Reading Substitutions in a Nanobody Against a Barstar Family Protein

The target is a barstar family protein from Chitinibacter, possibly a single domain of it: MPSHTTLTLCQVHSLAELYQQIGAQIPADEAFGHNLDGLYDLLANNLAGPVQLNWPDFTQASQHLNPHELSAIENLLHEISSERADFSLQLK

The starting binder is a nanobody, numbered sequentially along its chain: QVQLQESGGGLVQAGGSLRLTCALSERSILDYNVGWFRQPPGKEREFVASLRGVDGSTHYTDSVKGRFTISRDNAENTLYLQMNSLKTEDTAVYYCAAAEAYRRLTEETADYWGQGTQVTVSS

The two are predicted to dock like this:
Amino acid sequence: MPSHTTLTLCQVHSLAELYQQIGAQIPADEAFGHNLDGLYDLLANNLAGPVQLNWPDFTQASQHLNPHELSAIENLLHEISSERADFSLQLK
Amino acid sequence: QVQLQESGGGLVQAGGSLRLTCALSERSILDYNVGWFRQPPGKEREFVASLRGVDGSTHYTDSVKGRFTISRDNAENTLYLQMNSLKTEDTAVYYCAAAEAYRRLTEETADYWGQGTQVTVSS
């Protein structure tokens, strides 16, 4: 049966922690480089769709991530959503 | 928006060293994947090295690995390229360029460019 991938981020205190949380929620053989390029390749290319990424405390992330980190990850996620019709993004 | 200004080019003998500087203004280097391209005489512009501001990750083209080092000074909002063991084939106009921080730095993704600085390596 085709599978649906749901990724949930919560209480992210650094980009490194973001990568760790995502890595814990994907199959071990989908390991990715823990950097923005590796994350992009995983989410845009390597994960079979459909993919949903939820970040229910996104608006609180500014308390822990600096503005540059937050902006980079937010822009990356929106770019993937625009490129890939089976990728959905819920930033709350 | 971000403005890029290169300096440090010049004439140097093979085996010598040069340090290129790219000063960024208007926006923080932390918001960009920044780096260097070069255009050898009569050839197309090619990627040399990049440094992603937000996490410090670096990439180099194979022909410069071990000889060139890209680095930055966040407080001065400045990017550097230390070029050691220079060869005549390193002769080119070197350009500082920037892409959004979340993108790889390529000719296609680089939205901002400096004016270029000439590096000439004589034998």

All structures and binding effects here come from a computer model, and none is measured.

What happens if the binder takes S28T/R104P? S28, in CDR1, only grazes the target's H68, while R104, in CDR3, forms salt bridges with the target's D37 and D41. The variant is predicted to bind far worse than the starting design, and the model cannot place it with confidence. Proline removes the charge and constrains the loop backbone, a plausible cause, though S28T may share the blame.

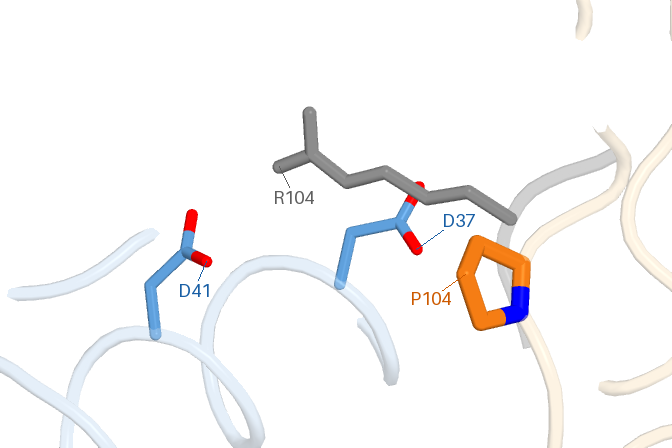
R104P on the earlier pose, with the old side chain gray, the new one orange and the target's D37 and D41 blue. Throughout, dashed lines are the polar contacts of just the one model drawn; a bond that most other predictions lack is treated as absent in the text.

What about S28T/D55T, where CDR2's D55 just brushes the target's N35 and L36? Again the predicted effect is strongly negative, with no reliable pose. Such faint contacts do not explain the loss. Both rounds include S28T, which makes it a suspect, but it is never tested alone.

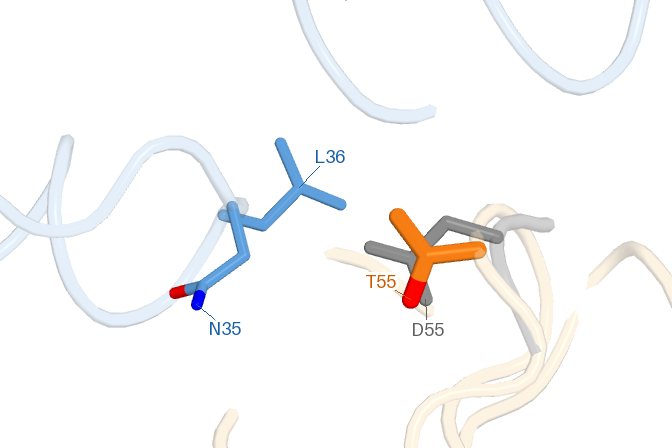
D55T on the earlier pose, beside the target's N35 and L36.

How does V54I/R104N fare? V54, in CDR2, rests against the target's H68 and E69, and R104 still holds its two salt bridges. This design is predicted to bind better and becomes the running best. I54 keeps valine's contacts and also reaches the target's L36, probably thanks to its extra carbon. N104 lies against D37 without salt bridges, while the binder's Y102 and R103 gain contact with the target's Y40. The added packing may outweigh the lost charge pairs, though neither substitution can claim the credit alone.

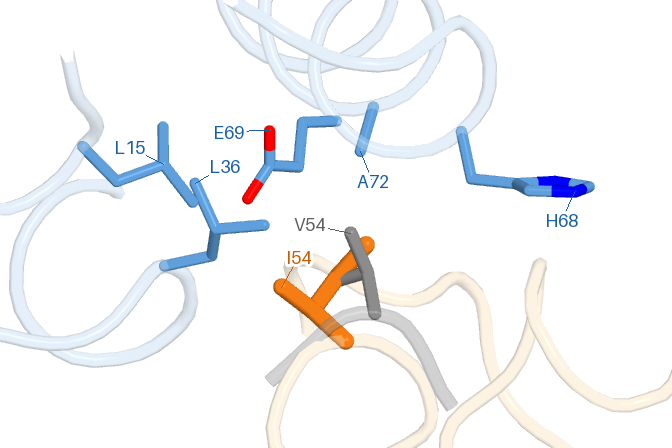
V54I among the target's L15, L36, H68, E69 and A72.

Suppose the next round makes L30I/N104R, where CDR1's L30 leans on the target's H68 and N104 on its D37. What follows? The modelled interaction gets much weaker. I30 still meets H68, R104 recovers both salt bridges, and the binder's R52 picks up the target's L36, but Y102 and R103 lose Y40. That loss may matter, as may isoleucine's different branching. Salt bridges alone evidently do not guarantee a better prediction.

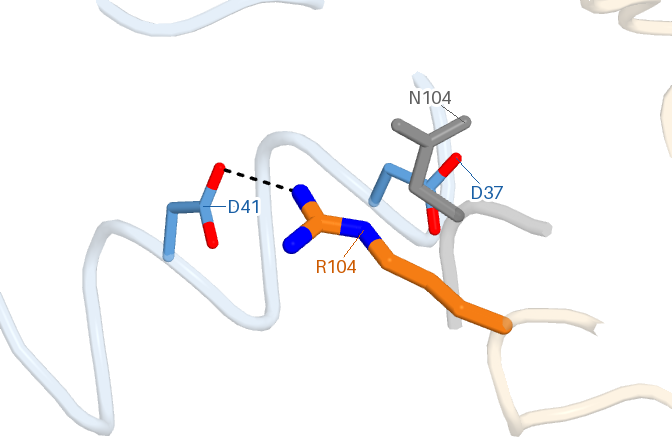
N104R with the target's D37 and D41.

And if N104R comes with a different partner, as A101P/N104R? A101, in CDR3, lightly touches the target's L36 and A72, and N104 sits against D37. By the model, this variant is far less likely to bind, and it has no dependable pose. Two changes in one loop might disturb its shape, but there are no contacts to show which matters.

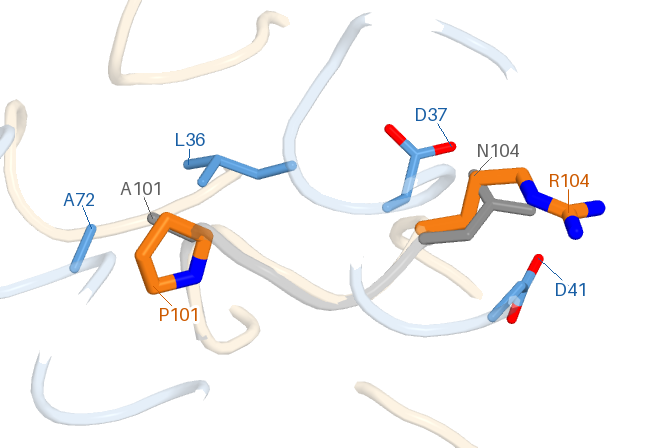
A101P/N104R with the target's L36, D37, D41 and A72.

What does S28G/D31Y do to CDR1? S28 has only a glancing contact with the target's H68, whereas D31 hydrogen-bonds to it. Predicted binding is far worse, and the pose is uncertain. A bulky tyrosine may be unable to reproduce aspartate's short hydrogen bond, and glycine may loosen the loop.

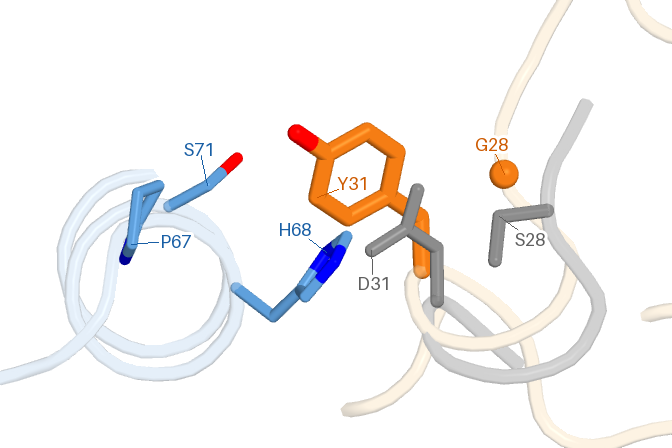
S28G/D31Y near the target's P67, H68 and S71.

Now consider I54L/R103W. I54 lies across the target's L36, H68 and E69, while R103 rests on its Y40 and forms a salt bridge with its E79. Which way does the prediction go? The variant is predicted to bind much more weakly, and no trustworthy pose emerges. Tryptophan puts a rigid, uncharged ring system in place of a flexible cation on an acidic surface, a likely mismatch, although leucine could contribute too.

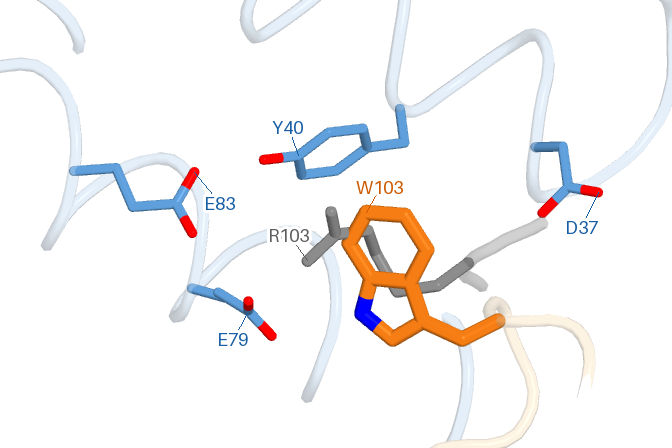
R103W with the target's D37, Y40, E79 and E83.

What should we expect from Y102F/N104L? The binder's Y102 touches the target's L36, Y40, N75, L76 and E79 and hydrogen-bonds to E79, while N104 adjoins D37. The predicted effect is large and negative, and the model finds no convincing placement. Phenylalanine lacks tyrosine's hydroxyl, and leucine would put a nonpolar group beside a carboxylate, so either could be costly.

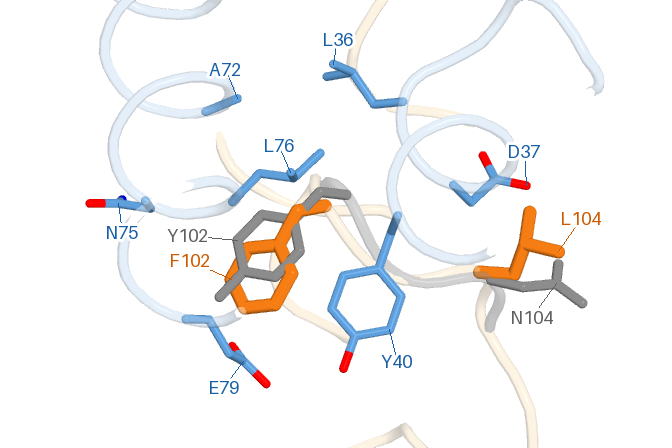
Y102F/N104L on the earlier pose, with the target's L36, D37, Y40, L76 and E79.

How about N33Y/Y102I, which changes that same tyrosine along with a CDR1 asparagine that scarcely reaches the target's D37? The modelled interaction weakens sharply. Y33 makes no lasting contact. I102 meets the target's A72 and L76 but gives up L36, Y40 and N75, and N104 leaves D37. Backbone hydrogen bonds from I102 and R103 to the target's E79, and an R52 contact with L36, do not compensate. Isoleucine is probably too small to cover what the ring covers.

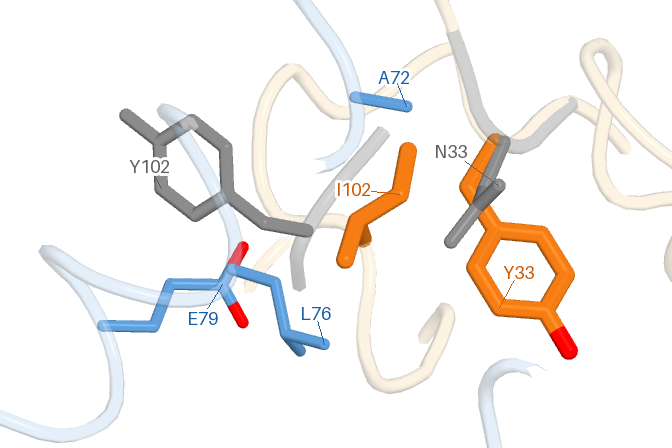
N33Y/Y102I, with the old binder laid onto the new pose, near the target's A72, L76 and E79.

What comes of I54L/A101L, given that I54 touches the target's L36, H68 and E69 and A101 skims L36 and A72? This design is predicted to bind worse, though the drop is milder than in the previous round. L101 settles against A72 and N104 gains a hydrogen bond to D37, but L54 loses L36. Leucine and isoleucine have the same atoms, so the place where the side chain branches may matter, unless L101 is what shifts the fit.

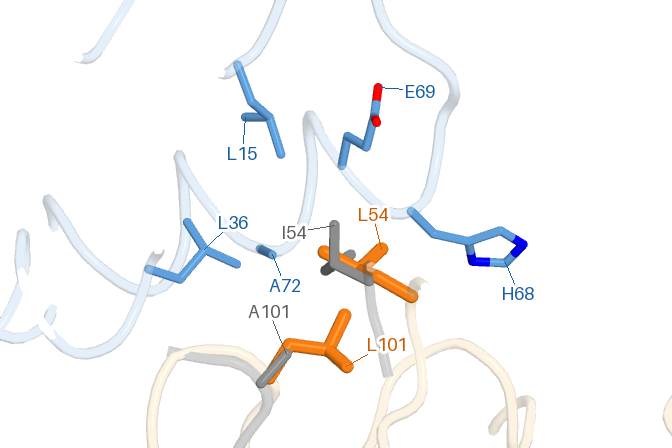
I54L/A101L among the target's L15, L36, H68, E69 and A72.

Where does D31L/Y102W lead? D31 supplies the hydrogen bond to the target's H68, and Y102 the broad contact that includes Y40, L76 and E79. The model makes this variant much less likely to bind and cannot settle on a pose. Leucine's side chain cannot hydrogen-bond, and tryptophan may be too wide for tyrosine's place.

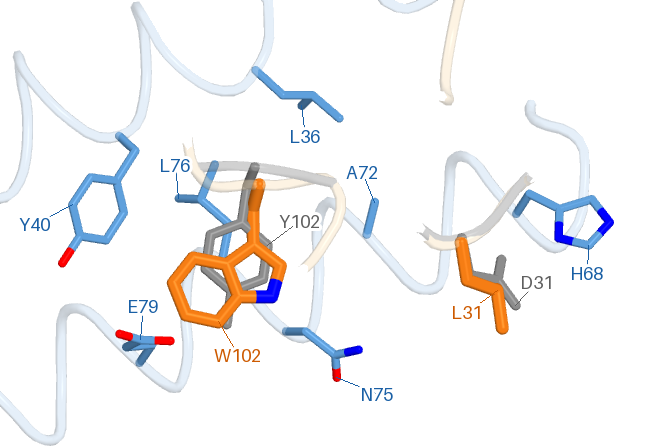
D31L/Y102W on the earlier pose, with the target's L36, Y40, H68, L76 and E79.

What if two charges are neutralized, in D31N/R52N? D31 bonds to the target's H68, and CDR2's R52 lies against its N35 and forms a salt bridge with its D37. Predicted binding is about the same, and the running best stays. Neither asparagine holds a steady contact, and I54 loses H68 and E69. However, R103 now forms salt bridges with the target's D37 and D41, and Y102 makes a backbone-to-backbone hydrogen bond with D37. The binder seems to shift, with CDR3 making up for what the other loops surrender.

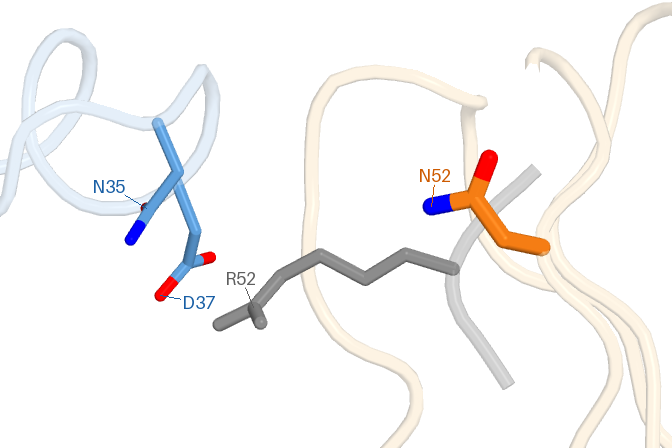
R52N with the target's N35 and D37.

What is the effect of D55E/A101P? In the running best, D55 has no consistent contact, and A101 only grazes the target's L36 and A72. The design is predicted to bind more tightly, and both substitutions carry forward. E55 rests on the target's N35 and hydrogen-bonds to the backbone of L36, plausibly because glutamate reaches one carbon farther. P101 sits against A72 and may steady the loop. A101P also appeared in a variant that fared far worse, so its effect seems to depend on its companions.

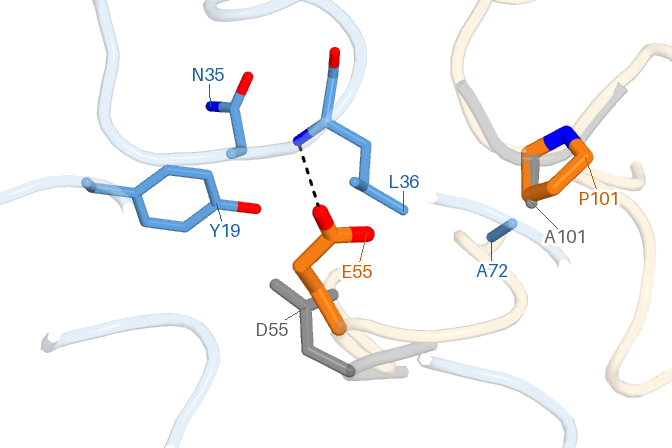
D55E/A101P with the target's Y19, N35, L36 and A72.

How does the new running best respond to L30N/R103V? L30 lies against the target's H68, and R103 engages its Y40 and E79. The predicted effect is heavily negative, with no secure pose. Valine has neither arginine's reach nor its charge, and asparagine offers H68 less nonpolar surface than leucine, so both are plausible causes.

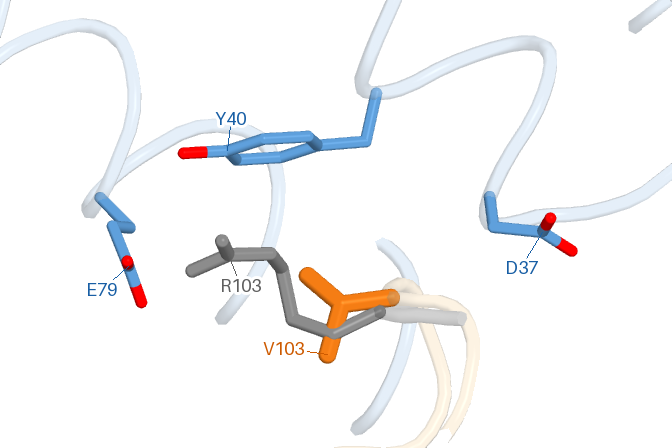
R103V on the earlier pose, with the target's D37, Y40 and E79.

And Y102H/R103V, which changes both CDR3 residues that touch the target's Y40 and E79? This variant is also predicted to bind far more weakly. H102 keeps L36, Y40, L76 and a hydrogen bond to E79, but no longer lies against N75 or E79. V103 loses Y40 and the salt bridge and merely brushes D37, while I54 adds the target's A72. Since histidine preserves much of tyrosine's role, suspicion falls on valine, though the smaller ring may also cost something.

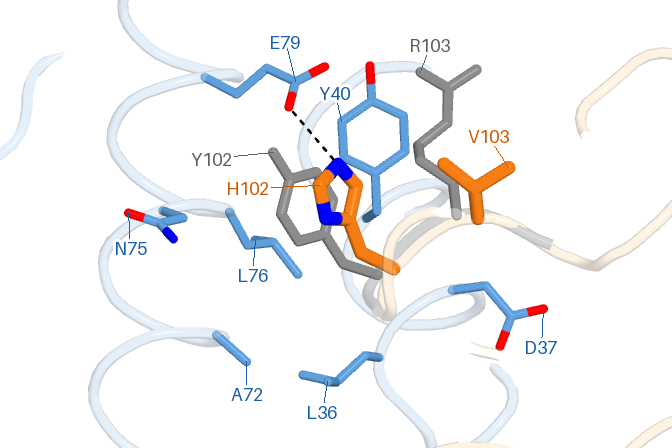
Y102H/R103V with the target's L36, D37, Y40, N75, L76 and E79.

What happens with S57D/N104R? S57, in CDR2, has no stable contact with the target, and N104 rests against the target's D37. The modelled interaction gets stronger, and this becomes the running best. D57 makes no steady contact either, and R104 lies on D37 without its earlier salt bridges, so the contacts do not explain the gain. N104R accompanied two large losses, one of them alongside P101. Here E55 and D57 are also present, which suggests that the surrounding sequence decides how well arginine works.

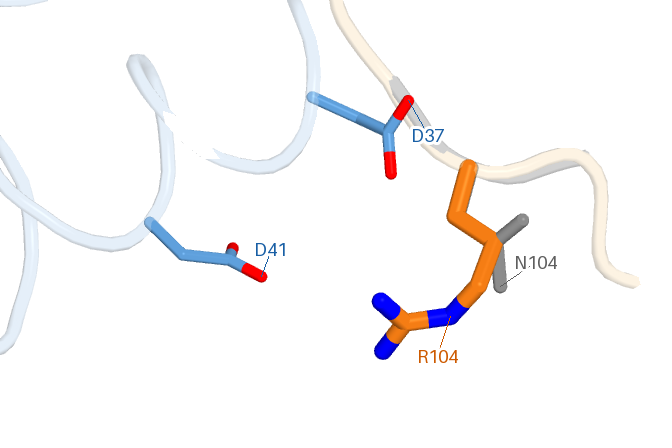
N104R beside the target's D37 and D41.

That design is the best overall. It carries V54I/D55E/S57D/A101P, with position 104 back at its original arginine. It is predicted to bind far better than the start, with a confidently modelled interface, and its sequence is: QVQLQESGGGLVQAGGSLRLTCALSERSILDYNVGWFRQPPGKEREFVASLRGIEGDTHYTDSVKGRFTISRDNAENTLYLQMNSLKTEDTAVYYCAAAEPYRRLTEETADYWGQGTQVTVSS

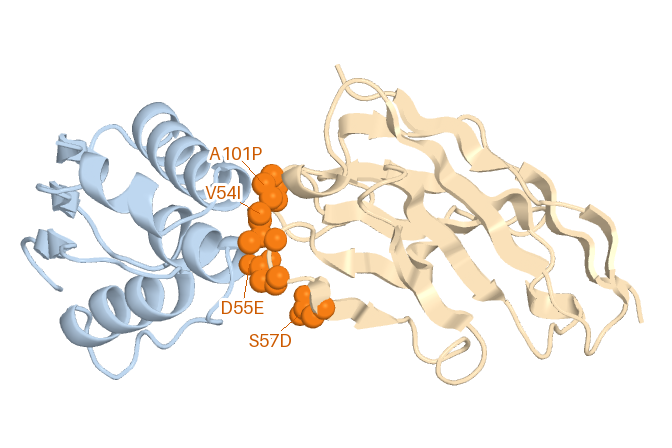
The final complex, with the target pale blue, the binder pale orange and the side chains that differ from the start as orange spheres.

So what does this target want from a binder? The predictions favor tyrosine at binder position 102, spread across the target's L36, Y40, N75, L76 and E79, and arginine at 103, whose long side chain rests on Y40, although its salt bridge to E79 is absent from the final model. Every variant replacing either fares far worse, always with a second substitution present. Beside them, proline at 101 fits against the target's A72, and arginine or asparagine at 104 can lie on D37, depending on context.

In CDR2, the predictions favor isoleucine at 54, spanning the target's L36, H68 and E69, and glutamate at 55, long enough to reach N35 and the L36 backbone. In CDR1, L30 and D31 give the target's H68 nonpolar contact and a hydrogen bond. D31 and R52, which pairs with the target's D37, look more negotiable, since they can be replaced together with little predicted change.

The predictions argue against uncharged replacements at 103, bulky or nonpolar residues at 31, leucine at 54, proline or leucine at 104, and changes at 28 or 30, though all these warnings rest on paired substitutions. On this acidic surface they favor keeping the packing around the target's L36 and Y40 over simply adding salt bridges.